# Reading a minibinder interface on gamma-glutamylcyclotransferase

The target is a gamma-glutamylcyclotransferase from Alphaproteobacteria, possibly a single domain of it.

Target sequence: MKTIYIAYGSNLNHEQMAKRCPKASYIGSTILKGWRLIFKSVATIEKDIRKEVPVGVFEISDQCEKALDVYEDYPQLYDKHKLDINLNGKLVTAMTYVMVANYGIAPPSRKYFDVISDGYKNCSLDLDFLFEAKEHSIKADSGEGYESARWNN

The starting binder has 86 residues and meets the target with two helices.

Starting sequence: QDLDSLSDDERIELFFELAKEMKDYIFEEKKSYRKLRRRSKGKAKKKIQKALSALNEMAAAVHDAFDNHDIEKILELYKEYKKLAQ

In silico complex, binder last:
Amino acid sequence: MKTIYIAYGSNLNHEQMAKRCPKASYIGSTILKGWRLIFKSVATIEKDIRKEVPVGVFEISDQCEKALDVYEDYPQLYDKHKLDINLNGKLVTAMTYVMVANYGIAPPSRKYFDVISDGYKNCSLDLDFLFEAKEHSIKADSGEGYESARWNN
Amino acid sequence: QDLDSLSDDERIELFFELAKEMKDYIFEEKKSYRKLRRRSKGKAKKKIQKALSALNEMAAAVHDAFDNHDIEKILELYKEYKKLAQ
């Protein structure tokens, strides 16, 4: 079975996504209206009627979803949300990961941000959204972001 | 259980299960130690920071083994994890 998965963080990066999900296929990009990109050291999205976030769209196998569940520490760090998206004029139901753990706003590491930035280029997404989220995370830094073993050494 | 006796699907399932179990344990332990760190000072805080560092090293090792699809390394890490988790 195939699932439509949307990425807004490091899984936008095609090299990383191919490694994590060898059977995944990138099928396009779109905009999630009514959501904003947030950094809590690692990326998440939160509802915000005045904002939007660009995303990459992938088709993934059941095995790929299982691998992503491990990578995302599902369900303790991230939980799954189903969203309707416009994909090339068609309304489709997609799945994404949204942080449910109680962490505060904090800036991403340079390494993690660079991976996402390359992912934006891979998907032809507007980098202004990414830099806006980074600037917000610096300005509103709580000091209580998620401490990732991979990104925050 | 012998890895050679498992099908490809069974190996993949085991790989995911063991990695997930270790990551779940590490996540909960780090959460608990972070709470204790906020309330601690001096020598106690130093011990907690050392425990968090060890958990981060274990998490990084599990992540790297999982990212490289290295089931033998996952099994090795799982054996060490079971000693700690007991």
């Amino acid at each position: 079975m195939k699932t439509i998965y949307i990425a807004y963080g490091s899984n936008l990066n095609h090299e990383q996504m191919a490694k994590r999900c060898p059977k995944a296929s990138y099928i396009g990009s779109t905009i999630l209206k009514g959501w904003r990109l947030i950094f809590k050291s690692v990326a998440t999205i939160e509802k915000d009627i005045r904002k939007e976030v660009p995303v990459g769209v992938f088709e993934i196998s059941d095995q790929c979803e299982k691998a992503l569940d491990v990578y995302e520490d599902y369900p303790q760090l991230y939980d799954k949300h189903k969203l309707d998206i416009n994909l090339n004029g068609k309304l489709v139901t997609a799945m994404t990961y949204v942080m449910v753990a109680n962490y505060g706003i904090a800036p991403p590491s340079r390494k993690y941000f660079d991976v996402i930035s390359d992912g934006y280029k891979n998907c032809s997404l507007d980098l202004d959204f990414l830099f806006e989220a980074k600037e917000h995370s610096i300005k509103a830094d709580s000091g209580e972001g998620y401490e990732s073993a991979r990104w925050n050494n | 259980q012998d890895l050679d006796s498992l099908s490809d699907d069974e190996r993949i399932e085991l790989f995911f299960e063991l990695a997930k179990e270790m990551k779940d344990y590490i996540f909960e332990e780090k959460k608990s130690y972070r709470k204790l760190r906020r309330r601690s000072k001096g020598k106690a805080k130093k011990k907690i920071q050392k425990a968090l560092s060890a958990l981060n090293e274990m998490a990084a090792a599990v992540h790297d083994a999982f990212d490289n699809h290295d089931i033998e390394k996952i099994l090795e890490l799982y054996k060490e994890y079971k000693k700690l988790a007991q």

The target's site includes a helical stretch from Q63 to Y71, the following loop from D73 to L77, and loops around Y103 and R150. All structures and binding outcomes here are computed, and none has been measured.

## Step 1: A to M at position 19

Assume A to M at position 19 is introduced. Is binding expected to drop?

Prediction: Yes, it drops. On the binder's first helix, alanine only grazes target V70. Methionine packs against it, but binder F66 loses its own V70 contact and binder N68 its hydrogen bond to target K19. The longer side chain may crowd its neighbors, and alanine stays.

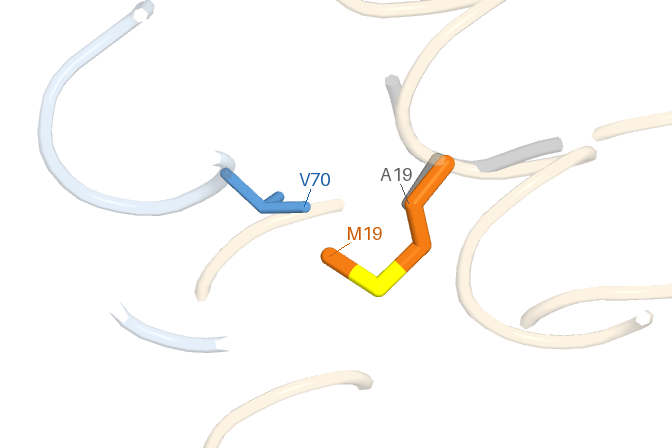
A to M at position 19 beside target V70, with the old side chain gray, the new one orange and target residues blue. Here and below, any dashes link polar atoms that lie close in one sampled model; the text follows the consensus of the predictions, so the two can differ.

## Step 2: D to S at position 24

What is the verdict on D to S at position 24?

Prediction: Beneficial. Aspartate on the first helix hardly reaches target Q76, whereas serine hydrogen bonds to it through both side chain and backbone. A small hydroxyl group seems to suit this close approach. This becomes the best design so far.

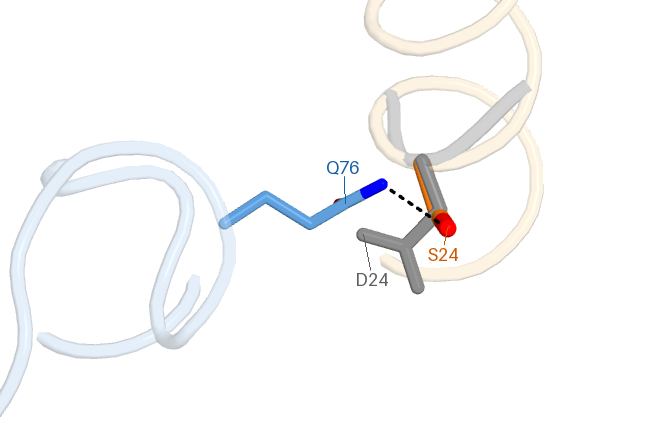
D to S at position 24 with target Q76.

## Step 3: F to L at position 27

With F to L at position 27, would the binder lose grip?

Prediction: Yes, its grip loosens greatly. Phenylalanine on the first helix lies against target D73, Q76 and L77. Leucine retains only Q76 and picks up Y146. Binder S24 and E28 each lose a hydrogen bond to Q76, and binder D67 leaves target Y71. Hydrophobicity alone apparently cannot replace the broad ring, so phenylalanine stays.

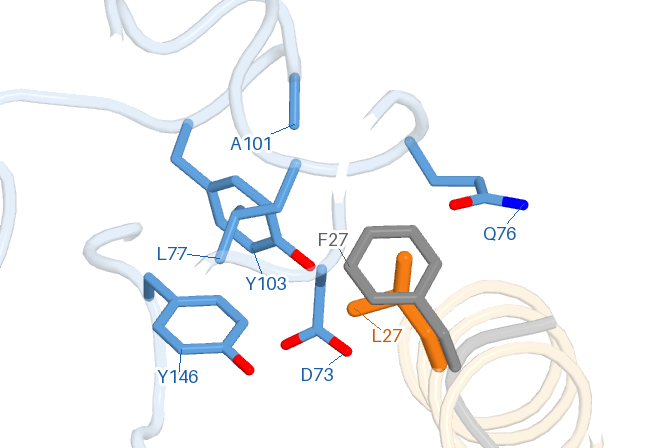
F to L at position 27 among target D73, Q76, L77 and Y146.

## Step 4: E to N at position 28

Does E to N at position 28 improve, impair or maintain binding?

Prediction: It likely maintains binding. Both side chains hydrogen bond from the first helix to target Q76, suggesting that charge is unnecessary here. Binder S24 loses its backbone bond to Q76 at no evident cost. Glutamate is kept.

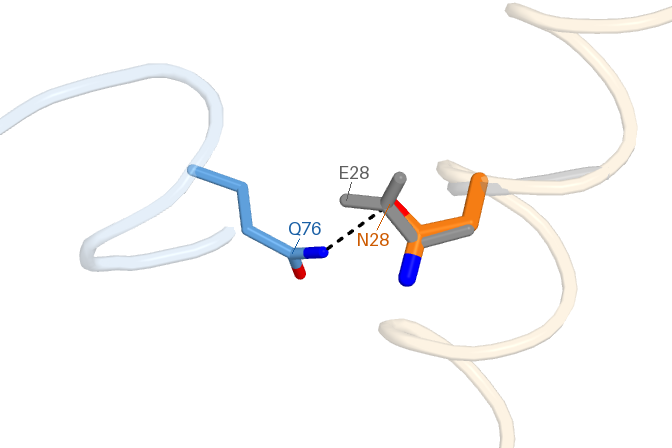
E to N at position 28 with target Q76.

## Step 5: F to A at position 27

Does F to A at position 27 gain or lose affinity against the best design so far?

Prediction: It loses affinity. Alanine touches target Q76 but gives up D73 and L77, and both hydrogen bonds from binder S24 disappear. A new bond from binder R34 to the target's N102 backbone does not appear to compensate. The contacts leave unclear why alanine costs less than leucine. Phenylalanine remains.

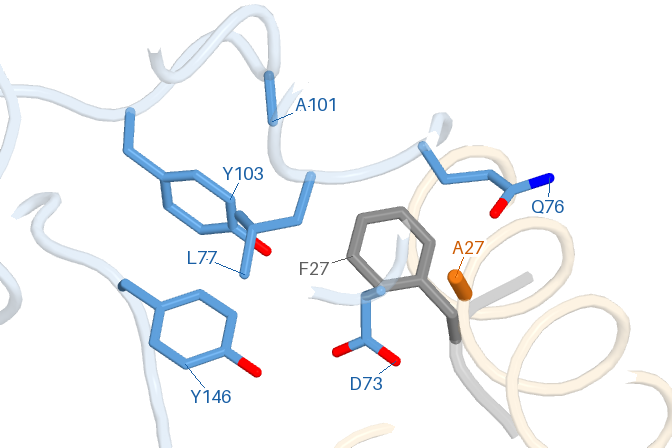
F to A at position 27 near target D73, Q76 and L77.

## Step 6: K to E at position 31

Assume K to E at position 31 is introduced. Is binding expected to drop?

Prediction: No, it rises. Lysine on the first helix has no lasting target contact, while glutamate hydrogen bonds to target Y103. A carboxylate is a good acceptor for a tyrosine hydroxyl, though the charge reversal itself may also help. The substitution is carried forward.

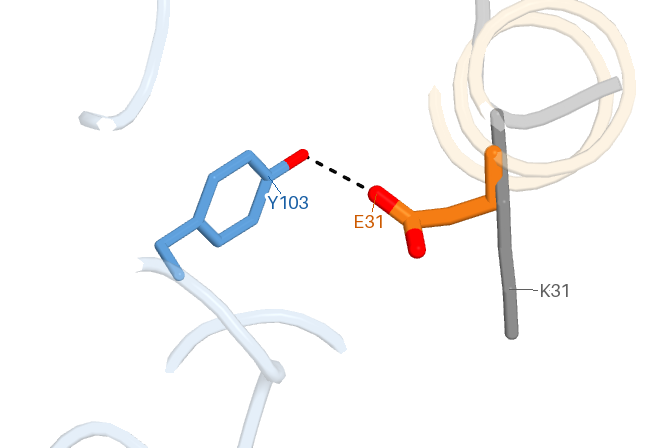
K to E at position 31 with target Y103.

## Step 7: H to N at position 63

What is the verdict on H to N at position 63?

Prediction: Beneficial. Histidine on the second helix contacts target Y71 and R150. Asparagine gives up Y71 but still packs against and hydrogen bonds to R150, which gains a salt bridge with binder D67. Binder K23 comes near the like-charged R150 and loses its bond to the target's V70 backbone. The smaller side chain may let the arginine settle beside D67. Asparagine joins S24 and E31 in the best design so far.

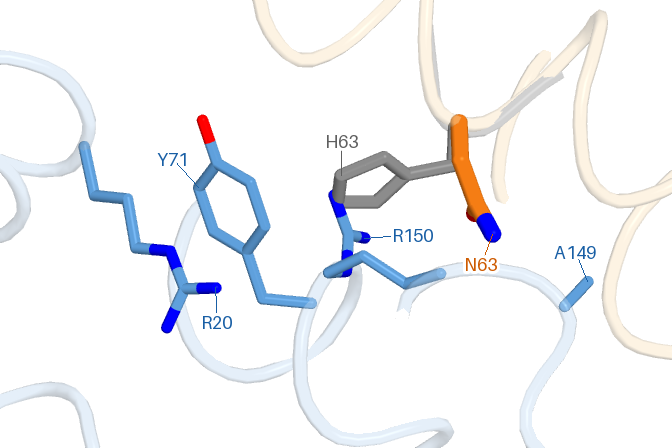
H to N at position 63 near target Y71, A149 and R150.

## Step 8: Q to M at position 1

With Q to M at position 1, would the binder lose grip?

Prediction: No, its grip stays about the same. Neither residue makes steady contact with the target from this terminal loop, which probably explains the indifference. Glutamine stays.

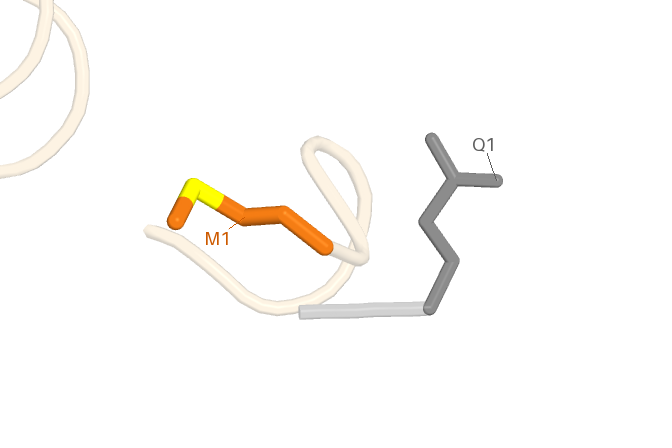
Q to M at position 1, with the old binder laid onto the new pose and no target residue close enough to draw.

## Step 9: E to N at position 28

With binder E31 and N63 now present, does E to N at position 28 improve, impair or maintain binding?

Prediction: It likely maintains binding. The amide again takes over the carboxylate's hydrogen bond to target Q76, so either polar group seems adequate. Glutamate is retained.

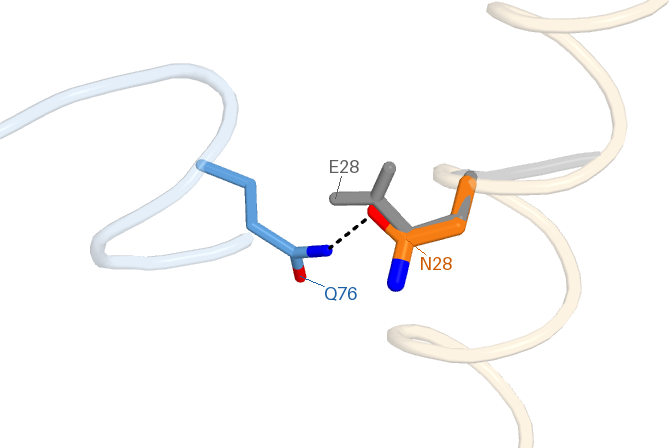
E to N at position 28 beside target Q76.

## Step 10: A to V at position 60

Does A to V at position 60 gain or lose affinity?

Prediction: Neither; affinity is roughly conserved. Valine on the second helix packs against target A149, which alanine only brushes. Binder R34 trades target N102 and Y103 for a salt bridge with E147, and binder K30 loses its bond to the E147 backbone. Gains and losses may cancel, and alanine stays.

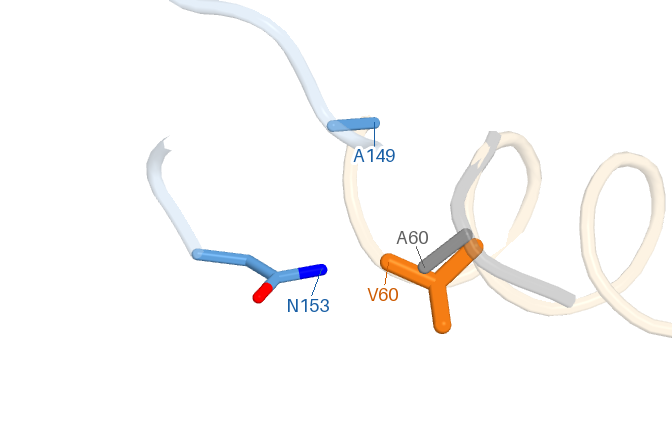
A to V at position 60 near target A149 and N153.

## Step 11: A to G at position 60

Assume A to G at position 60 is introduced. Is binding expected to drop?

Prediction: No, it stays about level. Glycine skims target A149 much as alanine does, so the methyl group seems to contribute little. The substitution is not adopted.

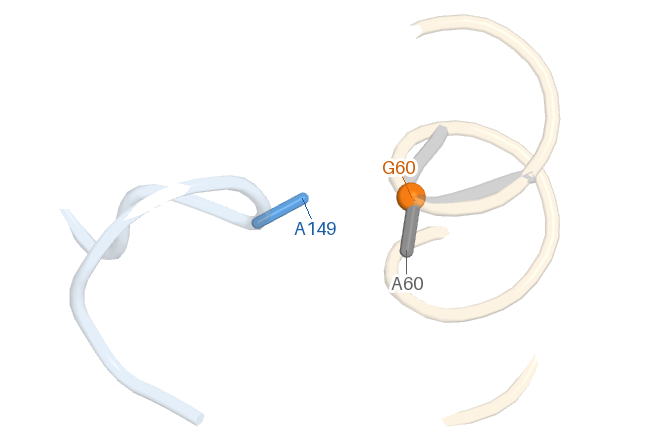
A to G at position 60 with target A149.

## Step 12: F to N at position 16

What is the verdict on F to N at position 16?

Prediction: Neutral. Phenylalanine on the first helix rests on target Q63, K66 and A67, while asparagine only grazes K66, A67 and V70. The contacts do not explain why losing this packing costs so little. Phenylalanine is kept.

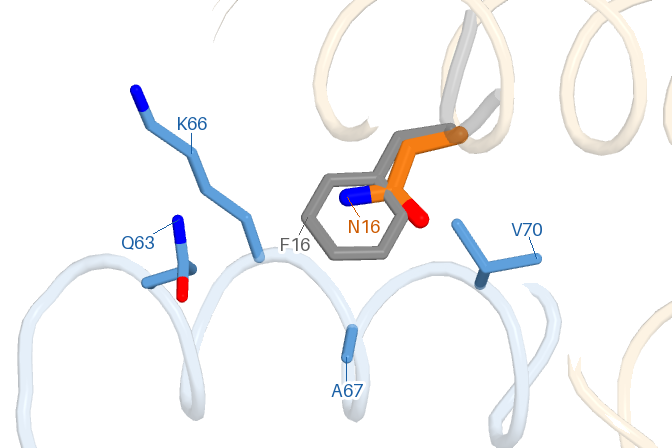
F to N at position 16 facing target Q63, K66, A67 and V70.

## Step 13: E to D at position 31

With E to D at position 31, would the binder lose grip?

Prediction: No, its grip is about the same. Glutamate hydrogen bonds to and packs against target Y103, which the shorter aspartate scarcely reaches. The gain in step 6 may therefore owe more to replacing lysine with an acid than to that bond. Glutamate stays.

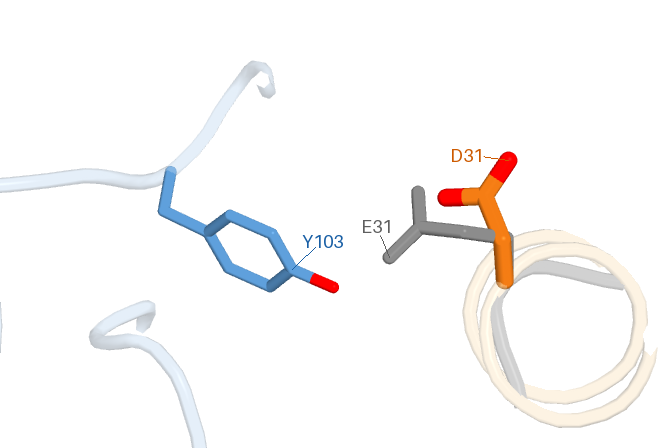
E to D at position 31 with target Y103.

## Step 14: A to S at position 60

Does A to S at position 60 improve, impair or maintain binding?

Prediction: It likely maintains binding. Serine turns a glancing contact with target A149 into a hydrogen bond to its backbone. That bond may merely replace one to water. Alanine remains.

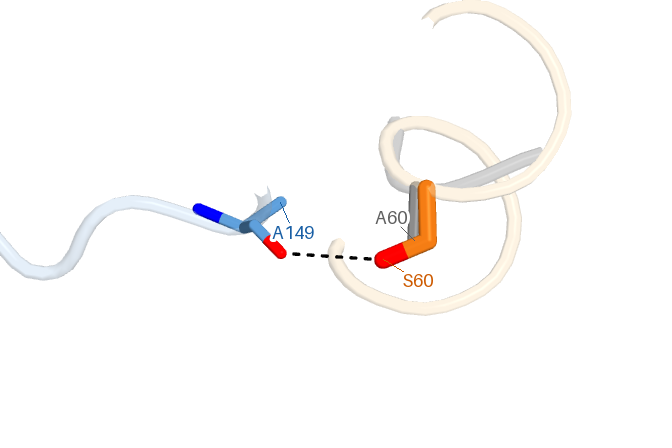
A to S at position 60 with target A149.

## Step 15: N to D at position 63

Does N to D at position 63 gain or lose affinity?

Prediction: Neither; affinity is roughly conserved. Aspartate still packs against target R150, with a salt bridge in place of the hydrogen bond. Since binder D67 already pairs with that arginine, a second acid may add little. Asparagine stays.

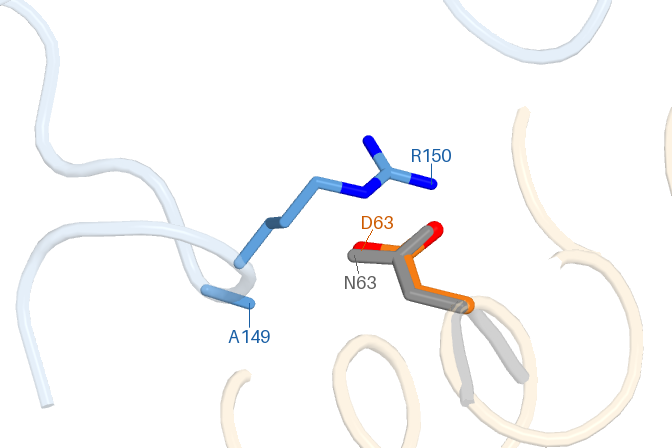
N to D at position 63 near target A149 and R150.

## Step 16: E to Q at position 13

Assume E to Q at position 13 is introduced. Is binding expected to drop?

Prediction: No, it stays about level. Glutamate on the first helix forms a salt bridge with target K66, which glutamine barely meets. This ion pair at the edge of the site seems dispensable. Glutamate is retained.

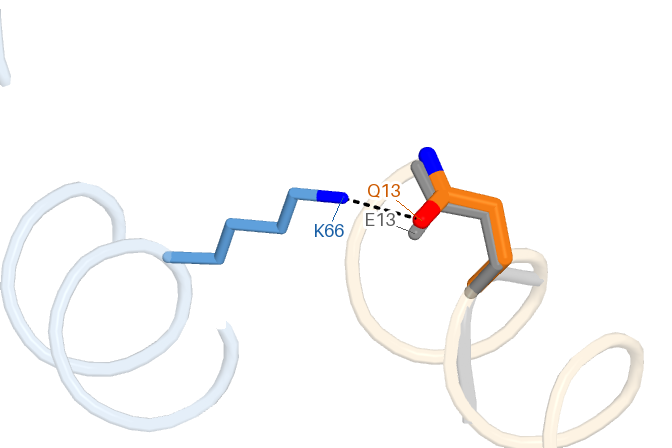
E to Q at position 13 with target K66.

## Step 17: R to K at position 38

What is the verdict on R to K at position 38?

Prediction: Neutral. Lysine keeps the positive charge on the first helix, but arginine's salt bridge with target E144 fades to a slight contact. Binder R34 also pairs with E144, which may cushion the loss. Arginine stays.

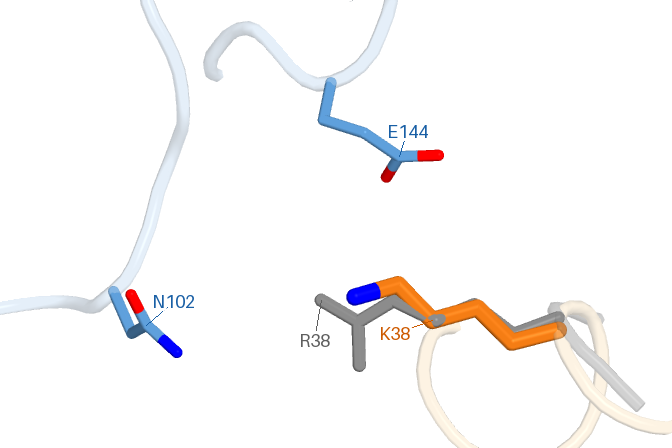
R to K at position 38 near target N102 and E144.

## Step 18: K to E at position 23

With K to E at position 23, would the binder lose grip?

Prediction: Yes, its grip loosens greatly. Lysine on the first helix packs against target V70 and forms a salt bridge with D73, despite nearby R150. Glutamate keeps the packing but sets a negative charge beside D73, and repulsion is the likely cause. Binder K20 picks up a bridge to D73 without rescuing the design, and binder S24 loses its backbone bond to target Q76. Lysine stays.

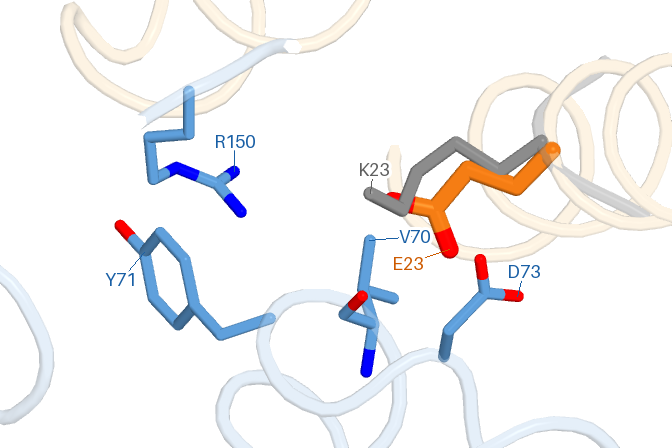
K to E at position 23 among target V70, Y71, D73 and R150.

## Step 19: F to S at position 27

Does F to S at position 27 improve, impair or maintain binding?

Prediction: It likely impairs binding. Serine touches target Q76 but loses L77. Binder S24 and E28 each lose a hydrogen bond to Q76, and binder E31 its bond to target Y103, although binder K23 regains one to the target's V70 backbone. As with leucine and alanine, removing the ring seems to unsettle neighboring contacts. Phenylalanine is kept.

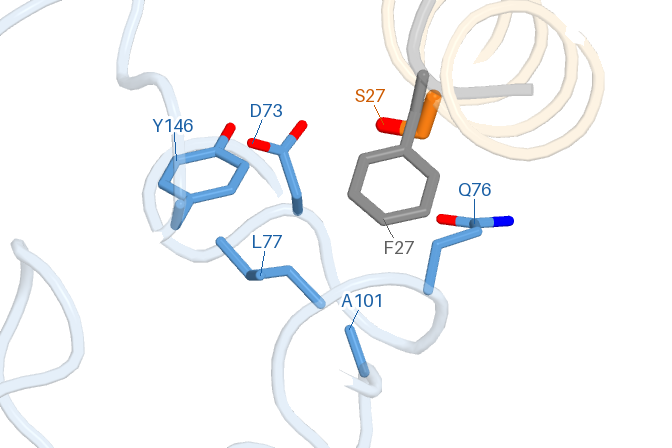
F to S at position 27 near target D73, Q76 and L77.

## The resulting design

The overall best comes from step 7 and carries D to S at position 24, K to E at position 31 and H to N at position 63. It is predicted to bind far better than the starting design, with a confidently modelled interface.

Final sequence: QDLDSLSDDERIELFFELAKEMKSYIFEEKESYRKLRRRSKGKAKKKIQKALSALNEMAAAVNDAFDNHDIEKILELYKEYKKLAQ

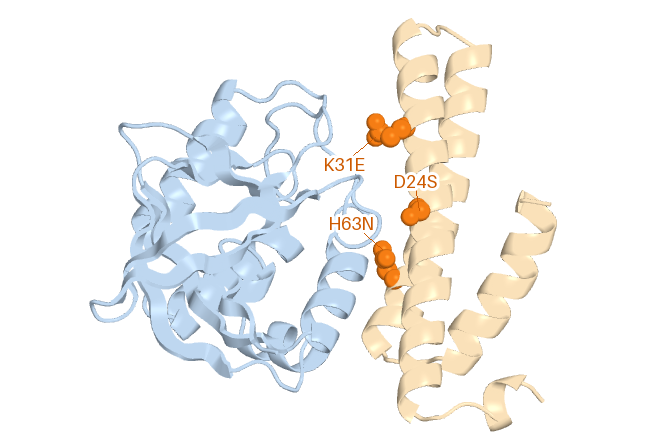
The final complex, with the target pale blue, the binder pale orange and the side chains that differ from the start as orange spheres.

## What this target wants from a binder

The predictions favor a firm hold on the target's loop from D73 to L77. Binder position 27 does best with phenylalanine against Q76 and L77, position 23 with a positive side chain facing D73, and position 24 with a small serine that hydrogen bonds to Q76. They also favor an acid over lysine at binder position 31, near target Y103, and a compact asparagine or aspartate at position 63, beside target R150.

Binder positions 1, 13, 16, 28, 38 and 60 tolerate the substitutions tried, so a contact added or removed does not necessarily change predicted binding. The changes to avoid, by these predictions, are methionine in place of the small alanine at position 19, an acid at position 23, and leucine, alanine or serine in place of the ring at position 27.